The target was a PAS domain-containing protein from Anaerolineae, with this sequence: MKKITKLPAFIHTVDANDVLTDVNDHWLRFAQQNDAPHLTRQVVIGHSLWDFIAGFETPHLYKLMMQQVRQSQRRLVFTYRCDSPNFRRYMQMEIVPLAHQGLEYRNYLLREEPRDRVRLLDPTIGRNQELLMMCSWCNRVHCDNVWLPVEDAVKTLGLFALSELPQITHGICPDCALSFKNLT

The starting binder was a nanobody, numbered here sequentially along its chain: QVQLQESGGGSVQAGGSLKLSCAASGRTLSNYLIGWFRQAPGQDREFVATITKRGGTSYADSVKGRFTISRDNAKNTGYLQMNSLKPEDTAVYYCAAGEFDLLFPVPKGYYWGQGTQVTVSS

Predicted complex (target, then binder):
């Protein structure tokens, strides 16, 4: 079992209009170390946060949380999943109010666990016309009347043998929806 | 996988113009940050320009006012218009496309083209 210690946060800030105002050195070093040399302050600062966020449901949920932080002036702290095909990734986000309706985002990678490759999450795999809903927060997949971890969903739906996989669409599961309402 | 192919390179005299293209296949570029980089012999790779999915642009100081990056999402192609070319602009030019989520700054996909040579003679 890996020992988890407090890791440096990946930090970025936005102004009242969601325009990026800063990123910290840890964020920049990580981008450079992962062969993304064009991700510099010069490239990201002064542009909308939403230019750099993937998906359609994720922006909506974050806008609601940002509105709540700005209105209440209390930070929000929550965990979420940001899995890749080969890794389970457990994340913590803090959204912290700043002066003048600015916000600071603090992202912590709490734990990264290797796993057998999950083809459903592999963007290079061909997709058919079927849709599977995945929760943007916990990454569980909707299977009939239950939400299952991606590994279990693949087994339950018999997906690993298919040459083309369903497309992933994003939503929010009931447990995360309740948690989100309790945060806001 | 995203596959990127540059084109439009070649030889030109100082003061001339060239337009580079970066055509993508495999996936659409509409959600990608598109960038151009260049590398002269014996030099490190140098940032030239980027364009965000919503059209925000950034340029290296050495090319500001002379180069213009653009994108045509319908054609799945990025462009670099290079005007007032100088011998110092001679390099192999590489297109790059990156998908990342700023909420967690780990690239979700980051791809390079094979490069196209640009030669500017005095």
């Amino acid at each position: 079992m890996k020992k988890i210690t407090k890791l440096p946060a990946f930090i970025h800030t936005v102004d009242a209009n969601d325009v990026l105002t800063d990123v910290n050195d840890h964020w920049l070093r990580f981008a450079q170390q992962n062969d993304a040399p064009h991700l510099t302050r010069q490239v990201v600062i002064g542009h909308s946060l939403w230019d750099f966020i993937a998906g359609f449901e994720t922006p909506h949920l974050y806008k609601l949380m940002m509105q709540q932080v700005r209105q209440s002036q209390r930070r929000l702290v929550f965990t979420y999943r940001c899995d890749s095909p080969n890794f389970r990734r457990y994340m913590q986000m803090e959204i912290v109010p700043l002066a003048h309706q600015g916000l600071e985002y603090r992202n912590y990678l709490l734990r990264e666990e290797p796993r057998d490759r999950v083809r459903l999450l592999d963007p290079t795999i061909g997709r058919n016309q079927e849709l599977l809903m995945m929760c943007s927060w916990c990454n569980r997949v909707h299977c009939d009347n239950v939400w299952l971890p991606v590994e279990d969903a693949v087994k339950t739906l018999g997906l690993f043998a298919l040459s083309e996989l369903p497309q992933i669409t994003h939503g929010i599961c009931p447990d995360c929806a309740l948690s989100f309402k309790n945060l806001t | 996988q995203v596959q990127l192919q540059e084109s439009g390179g070649g030889s030109v005299q100082a003061g001339g113009s060239l337009k580079l293209s970066c055509a993508a296949s495999g996936r659409t570029l509409s959600n990608y940050l598109i960038g151009w980089f260049r590398q002269a012999p014996g030099q490190d790779r140098e940032f030239v320009a980027t364009i965000t999915k919503r059209g925000g642009t950034s340029y290296a100081d050495s090319v500001k006012g002379r180069f213009t990056i653009s994108r045509d999402n319908a054609k799945n192609t990025g462009y670099l218009q290079m005007n007032s070319l100088k011998p110092e602009d001679t390099a192999v030019y590489y297109c790059a496309a990156g998908e990342f989520d700023l909420l967690f700054p780990v690239p979700k996909g980051y791809y390079w083209g094979q490069g196209t040579q640009v030669t500017v003679s005095s």

The site combined a polar edge with a largely hydrophobic patch. The binder's CDR2 loop lay along the target's Gln42, Val43, His47 and Asp51, while CDR3 reached toward the target's Trp27, Phe30, Leu39 and Phe52. All structures and outcomes here were computed, and none was checked by experiment.

The first design changed arginine 54 to methionine, serine 58 to methionine and phenylalanine 100 to leucine. It underperformed the starting sequence in silico by a wide margin. Arg54 had formed a salt bridge with the target's Asp51, Ser58 had hydrogen-bonded to its Gln42 and His47, and Phe100 had rested on its Leu39. No reliable pose emerged, and the blame could not be divided.

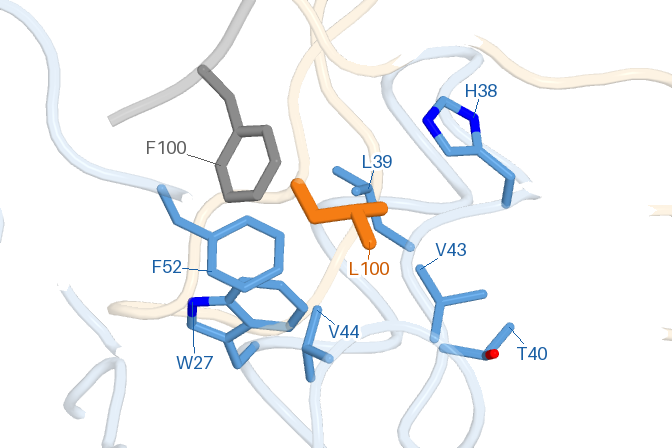
Phenylalanine 100 to leucine, overlaid on the earlier pose near target Trp27, Leu39 and Phe52, with the old side chain gray, the new one orange and the target's residues blue. Throughout, dashed lines are the polar contacts of just the one model drawn; the discussion ignores those that don't recur across predictions.

Changing only serine 58 to glycine underperformed the parent sequence in silico. The model could not place this binder with confidence. Glycine has no hydroxyl, so it plausibly gave up the serine's hydrogen bonding to the target's His47 and Gln42 backbone.

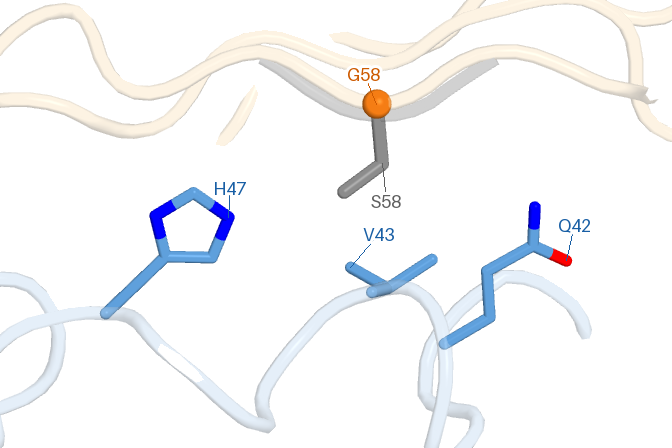
Serine 58 to glycine, overlaid on the earlier pose beside target Gln42, Val43 and His47.

Serine 58 to tyrosine also underperformed in silico, again with an uncertain pose. Tyrosine carries a hydroxyl, but at the far end of a bulky ring. Taken with glycine, this suggested that the spot beside the target's Val43 suited a short polar side chain.

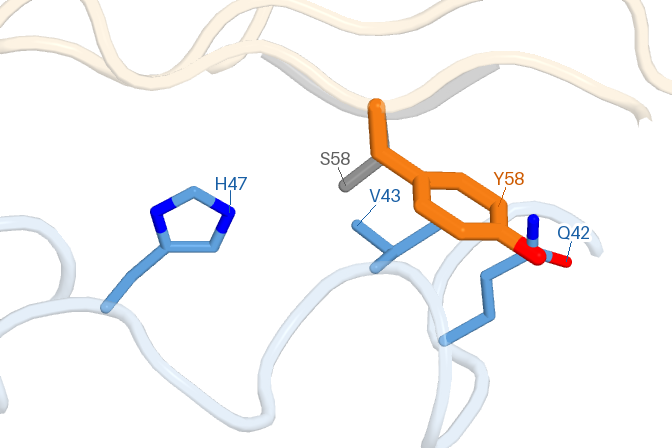
Serine 58 to tyrosine, overlaid on the earlier pose beside target Gln42, Val43 and His47.

With phenylalanine 100 to glutamate, the design underperformed in silico. The ring had lain against the target's Leu39, and the variant had no dependable pose. A carboxylate is costly to strip of water, which probably made it a poor fit for such a greasy neighbor.

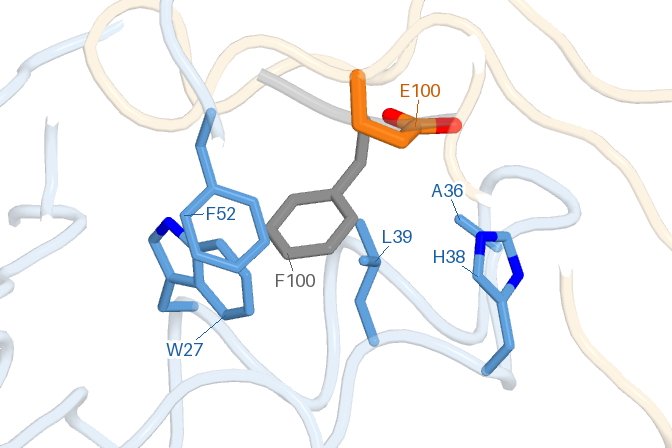
Phenylalanine 100 to glutamate, near target Trp27, His38, Leu39 and Phe52.

Leucine 103 to asparagine greatly outperformed the starting sequence in silico and became the parent sequence. Leucine had touched the target's Ile53, Tyr62, Met93 and Tyr105, with a backbone hydrogen bond to its Asn107. Asparagine gave up that packing and settled against Asn107, hydrogen-bonding to it. An amide may have suited this polar partner better and let the loop seat differently. In the new model, the binder's Phe104 and Pro105 lay against the target's Phe10 and Phe30.

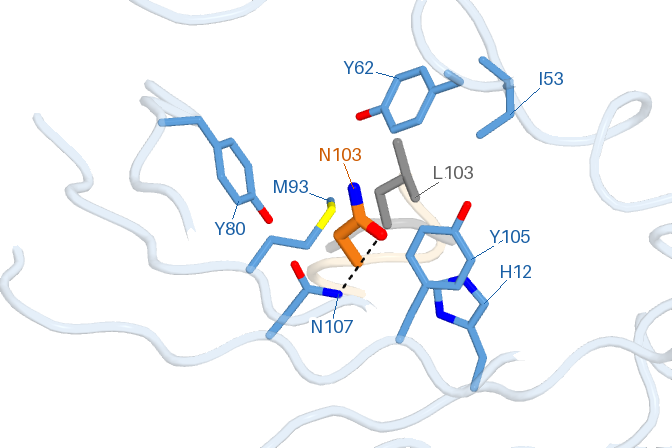
Leucine 103 to asparagine, among target Ile53, Tyr62, Met93 and Asn107.

Glycine 56 to arginine, phenylalanine 104 to glutamine and proline 107 to alanine came next, and together they underperformed heavily in silico. The binder shifted. Arg56 hydrogen-bonded to the target's His47, and Ala107 moved from the target's Ala36 to its Asn34 and Asp35. Phe104 had nestled among the target's Phe10, Phe30, Arg89, Met91 and Leu109, whereas glutamine met only its Tyr80. No single substitution could be held responsible.

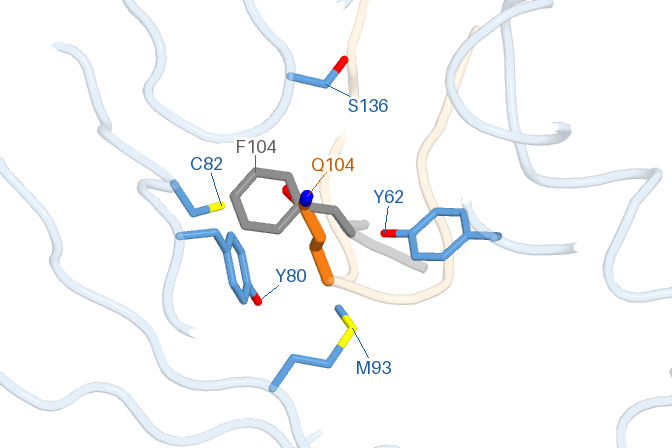
Phenylalanine 104 to glutamine, with the old binder overlaid on the new pose near target Tyr62, Tyr80 and Met93.

On its own, glycine 56 to arginine underperformed badly in silico. Glycine had only grazed the target's His47 and Asp51, while arginine made a hydrogen bond to the first and a salt bridge to the second. Yet the pose moved, and the binder's Thr52 lost its hydrogen bond to Asp51. The new contacts may have come at the expense of the loop's fit.

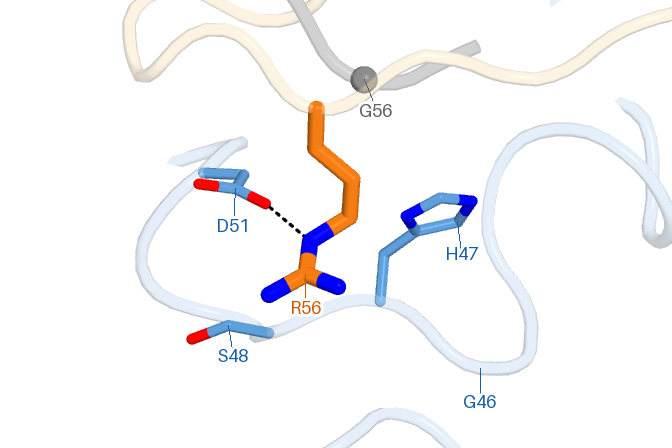
Glycine 56 to arginine, beside target His47 and Asp51.

Threonine 52 to asparagine led to marked underperformance in silico. Threonine had fitted against the target's His47, Asp51 and Phe52 and hydrogen-bonded to Asp51. Asparagine hardly reached Asp51, and the binder changed position. Polarity alone was apparently not enough, and threonine's compact, branched shape probably mattered too.

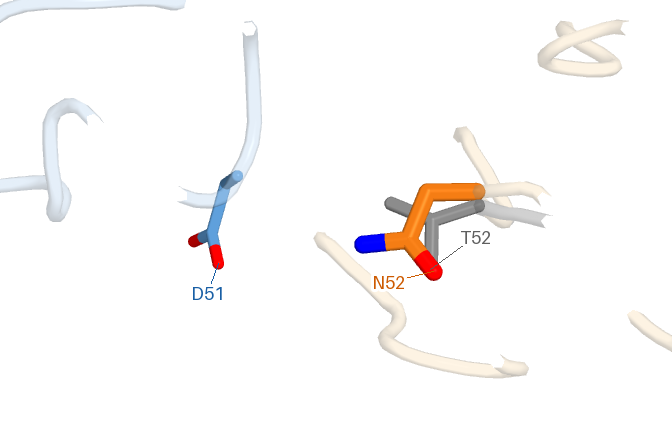
Threonine 52 to asparagine, with the old binder overlaid on the new pose at target Asp51.

A design combining arginine 54 to lysine, phenylalanine 100 to tryptophan and leucine 102 to phenylalanine severely underperformed in silico. Arg54 had paired with the target's Asp51, Phe100 had contacted its Trp27, Leu39, Val44 and Phe52, and Leu102 its His12, Leu20 and Phe52. The larger rings may have crowded this patch, but without a trustworthy pose or separate tests, the cause stayed open.

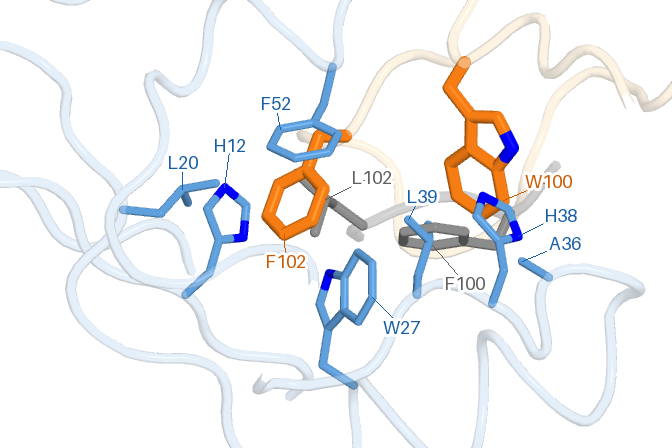
Leucine 102 to phenylalanine and phenylalanine 100 to tryptophan, near target His12, Leu20, Trp27, Leu39 and Phe52.

Aspartate 101 to serine, tyrosine 110 to phenylalanine and tyrosine 111 to phenylalanine jointly outperformed the parent sequence in silico, and all were carried forward. Asp101 had only brushed the target's Cys82, and serine found no lasting partner. Phe110 kept tyrosine's contact with the target's His38, while Phe111 leaned on its Pro123, which tyrosine had scarcely reached. The binder's Thr57 also gained a backbone hydrogen bond to the target's His47. Shedding polar groups that had no partners may have helped, though the credit belonged to the set.

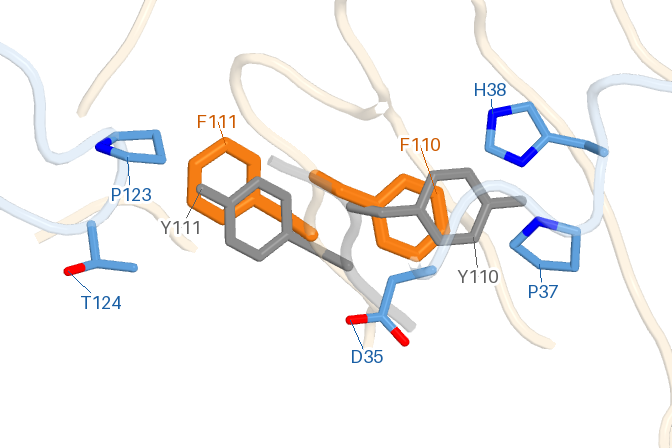
Tyrosines 110 and 111 to phenylalanine, near target His38, Pro123 and Thr124.

Phenylalanine 104 to glutamine, now alone, underperformed the new parent sequence in silico. The ring had filled a pocket lined by the target's Phe10, Phe30, Cys82, Arg89, Met91 and Leu109. Glutamine kept only a glancing contact with Cys82, suggesting that an amide could not replace a broad hydrophobic surface here.

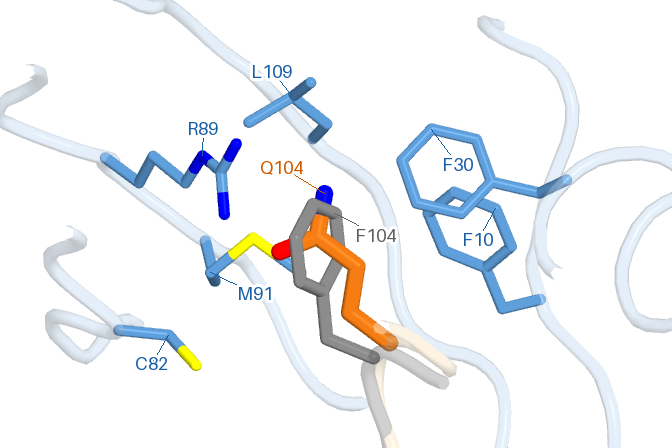
Phenylalanine 104 to glutamine, among target Phe10, Phe30, Met91 and Leu109.

Glycine 56 to arginine was repeated on this parent sequence and underperformed sharply in silico. Arginine lay against the target's His47, which glycine had hardly touched, but the neighboring binder residue Thr57 lost its backbone hydrogen bond to that histidine. The turn may have needed glycine's small size or backbone freedom.

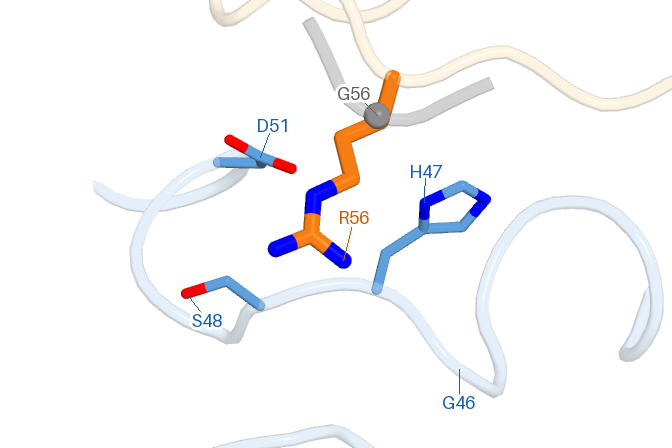
Glycine 56 to arginine, next to target Gly46, His47, Ser48 and Asp51.

In silico, proline 105 to alanine underperformed by a long way. Proline had sat among the target's Phe10, Trp27, Phe30 and Ala31. In a shifted pose, alanine made a backbone hydrogen bond to Trp27 and touched the target's Asn107, while the binder's Leu102 and Asn103 lost their hydrogen bonds to those residues. Proline likely both filled the aromatic cradle and held the loop in shape.

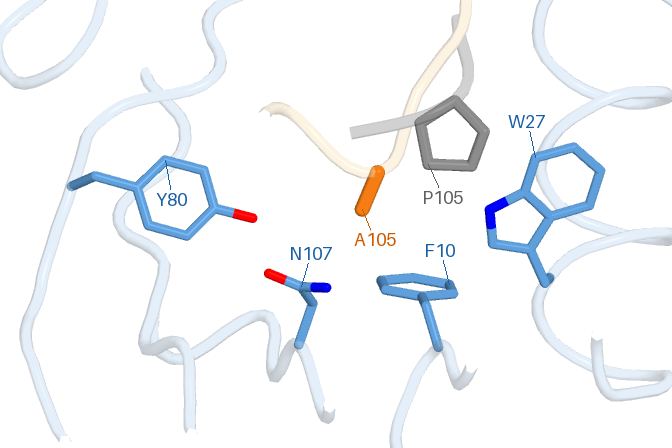
Proline 105 to alanine, with the old binder overlaid on the new pose near target Phe10, Trp27 and Asn107.

The trio of glycine 56 to arginine, phenylalanine 104 to glutamine and proline 107 to alanine returned, and it greatly underperformed this parent sequence in silico. Arg56 formed a salt bridge with the target's Asp51, but the binder's Thr57 and Ser58 lost their hydrogen bonds to the target's His47. Gln104 kept only part of the pocket contacts, and Ala107 lost proline's contact with the target's Asp35. The first two substitutions had each done harm alone, so alanine's share was unclear.

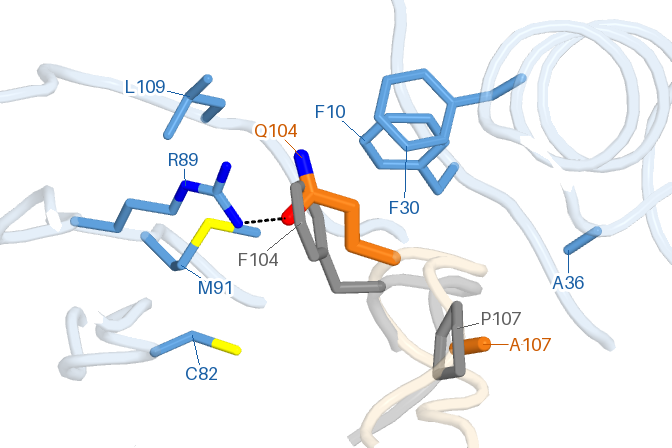
Phenylalanine 104 to glutamine and proline 107 to alanine, near target Phe10, Phe30, Ala36 and Met91.

Proline 107 to arginine underperformed in silico. Proline had rested on the target's Asp35, and although arginine offered the opposite charge, it formed no stable contact. A compact, rigid ring seemed to suit this target loop better than a long, flexible chain.

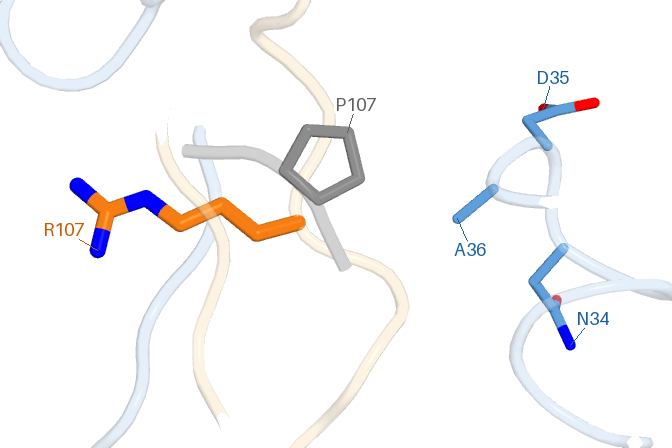
Proline 107 to arginine, beside target Asn34, Asp35 and Ala36.

With phenylalanine 110 to glutamine, the design outperformed the parent sequence in silico and replaced it. The ring's packing against the target's His38 gave way to a hydrogen bond with the backbone of its Asp35. Tyrosine had bonded to His38 in the starting design, but glutamine's flexible amide may have been better placed to reach the loop's backbone.

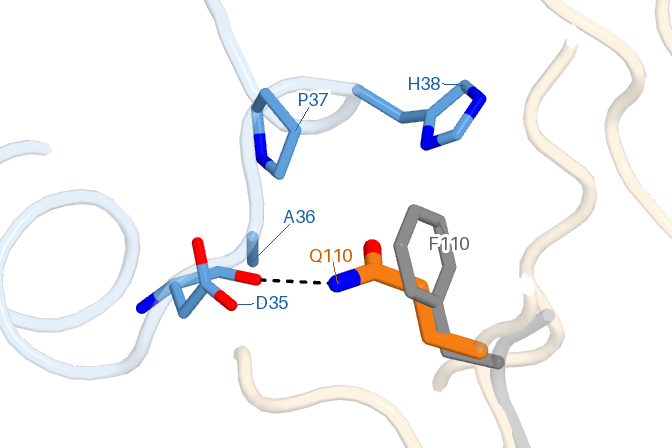
Phenylalanine 110 to glutamine, beside target Asp35, Ala36, Pro37 and His38.

Glycine 56 to arginine, serine 101 to aspartate and proline 107 to alanine together underperformed steeply in silico. Arg56 again lay on the target's His47, while the binder's Thr52 lost its hydrogen bond to the target's Asp51. Asp101 merely skimmed the target's Cys82, and Ala107 loosened proline's contacts with its Asp35 and Ala36. Arg56 was the likeliest culprit, given its earlier results, though the others may have contributed.

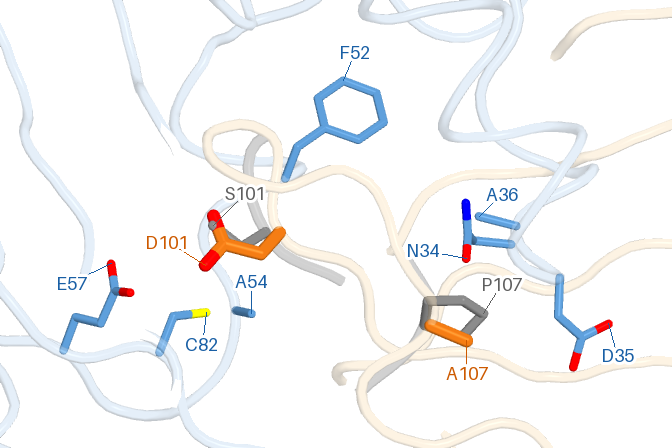
Proline 107 to alanine and serine 101 to aspartate, near target Asp35, Ala36 and Cys82.

The best design overall carried Ser101, Asn103, Gln110 and Phe111. It far outperformed the starting nanobody in silico and had a confidently predicted interface.

Its sequence was: QVQLQESGGGSVQAGGSLKLSCAASGRTLSNYLIGWFRQAPGQDREFVATITKRGGTSYADSVKGRFTISRDNAKNTGYLQMNSLKPEDTAVYYCAAGEFSLNFPVPKGQFWGQGTQVTVSS

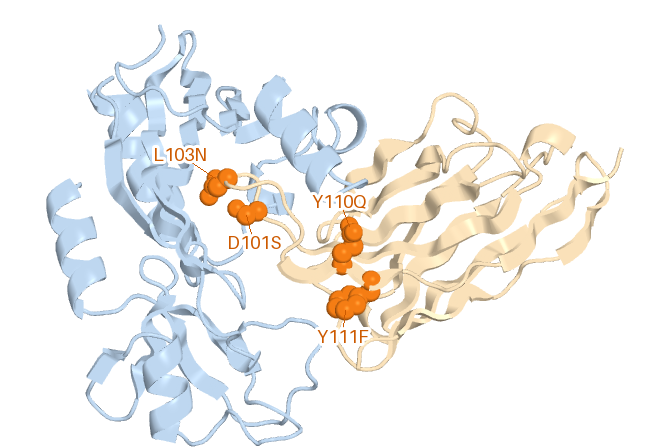
The final complex, with the target pale blue, the binder pale orange and the side chains that differ from the start as orange spheres.

For this target, the predictions favored a hydrophobic CDR3 core with well-placed polar groups around it. The binder's Phe104 and Pro105 filled the patch around the target's Phe10 and Phe30, with Phe100 on the target's Leu39 and Leu102 by its Trp27 and Phe52. Amides were preferred at binder position 103, facing the target's Asn107, and at 110, facing its Asp35 backbone, with a compact proline at 107. In CDR2, the predictions favored Gly56 and the small hydroxyl side chains of Thr52 and Ser58 along the target's His47 and Asp51. The binder's Arg54 kept its salt bridge, although, like Leu102, Ser101 and Phe111, it was never tested alone. The predictions argued against glutamate at 100, glutamine at 104, replacing either proline, resizing 52 or 58, and putting arginine at 56 or 107, however inviting the nearby aspartates looked.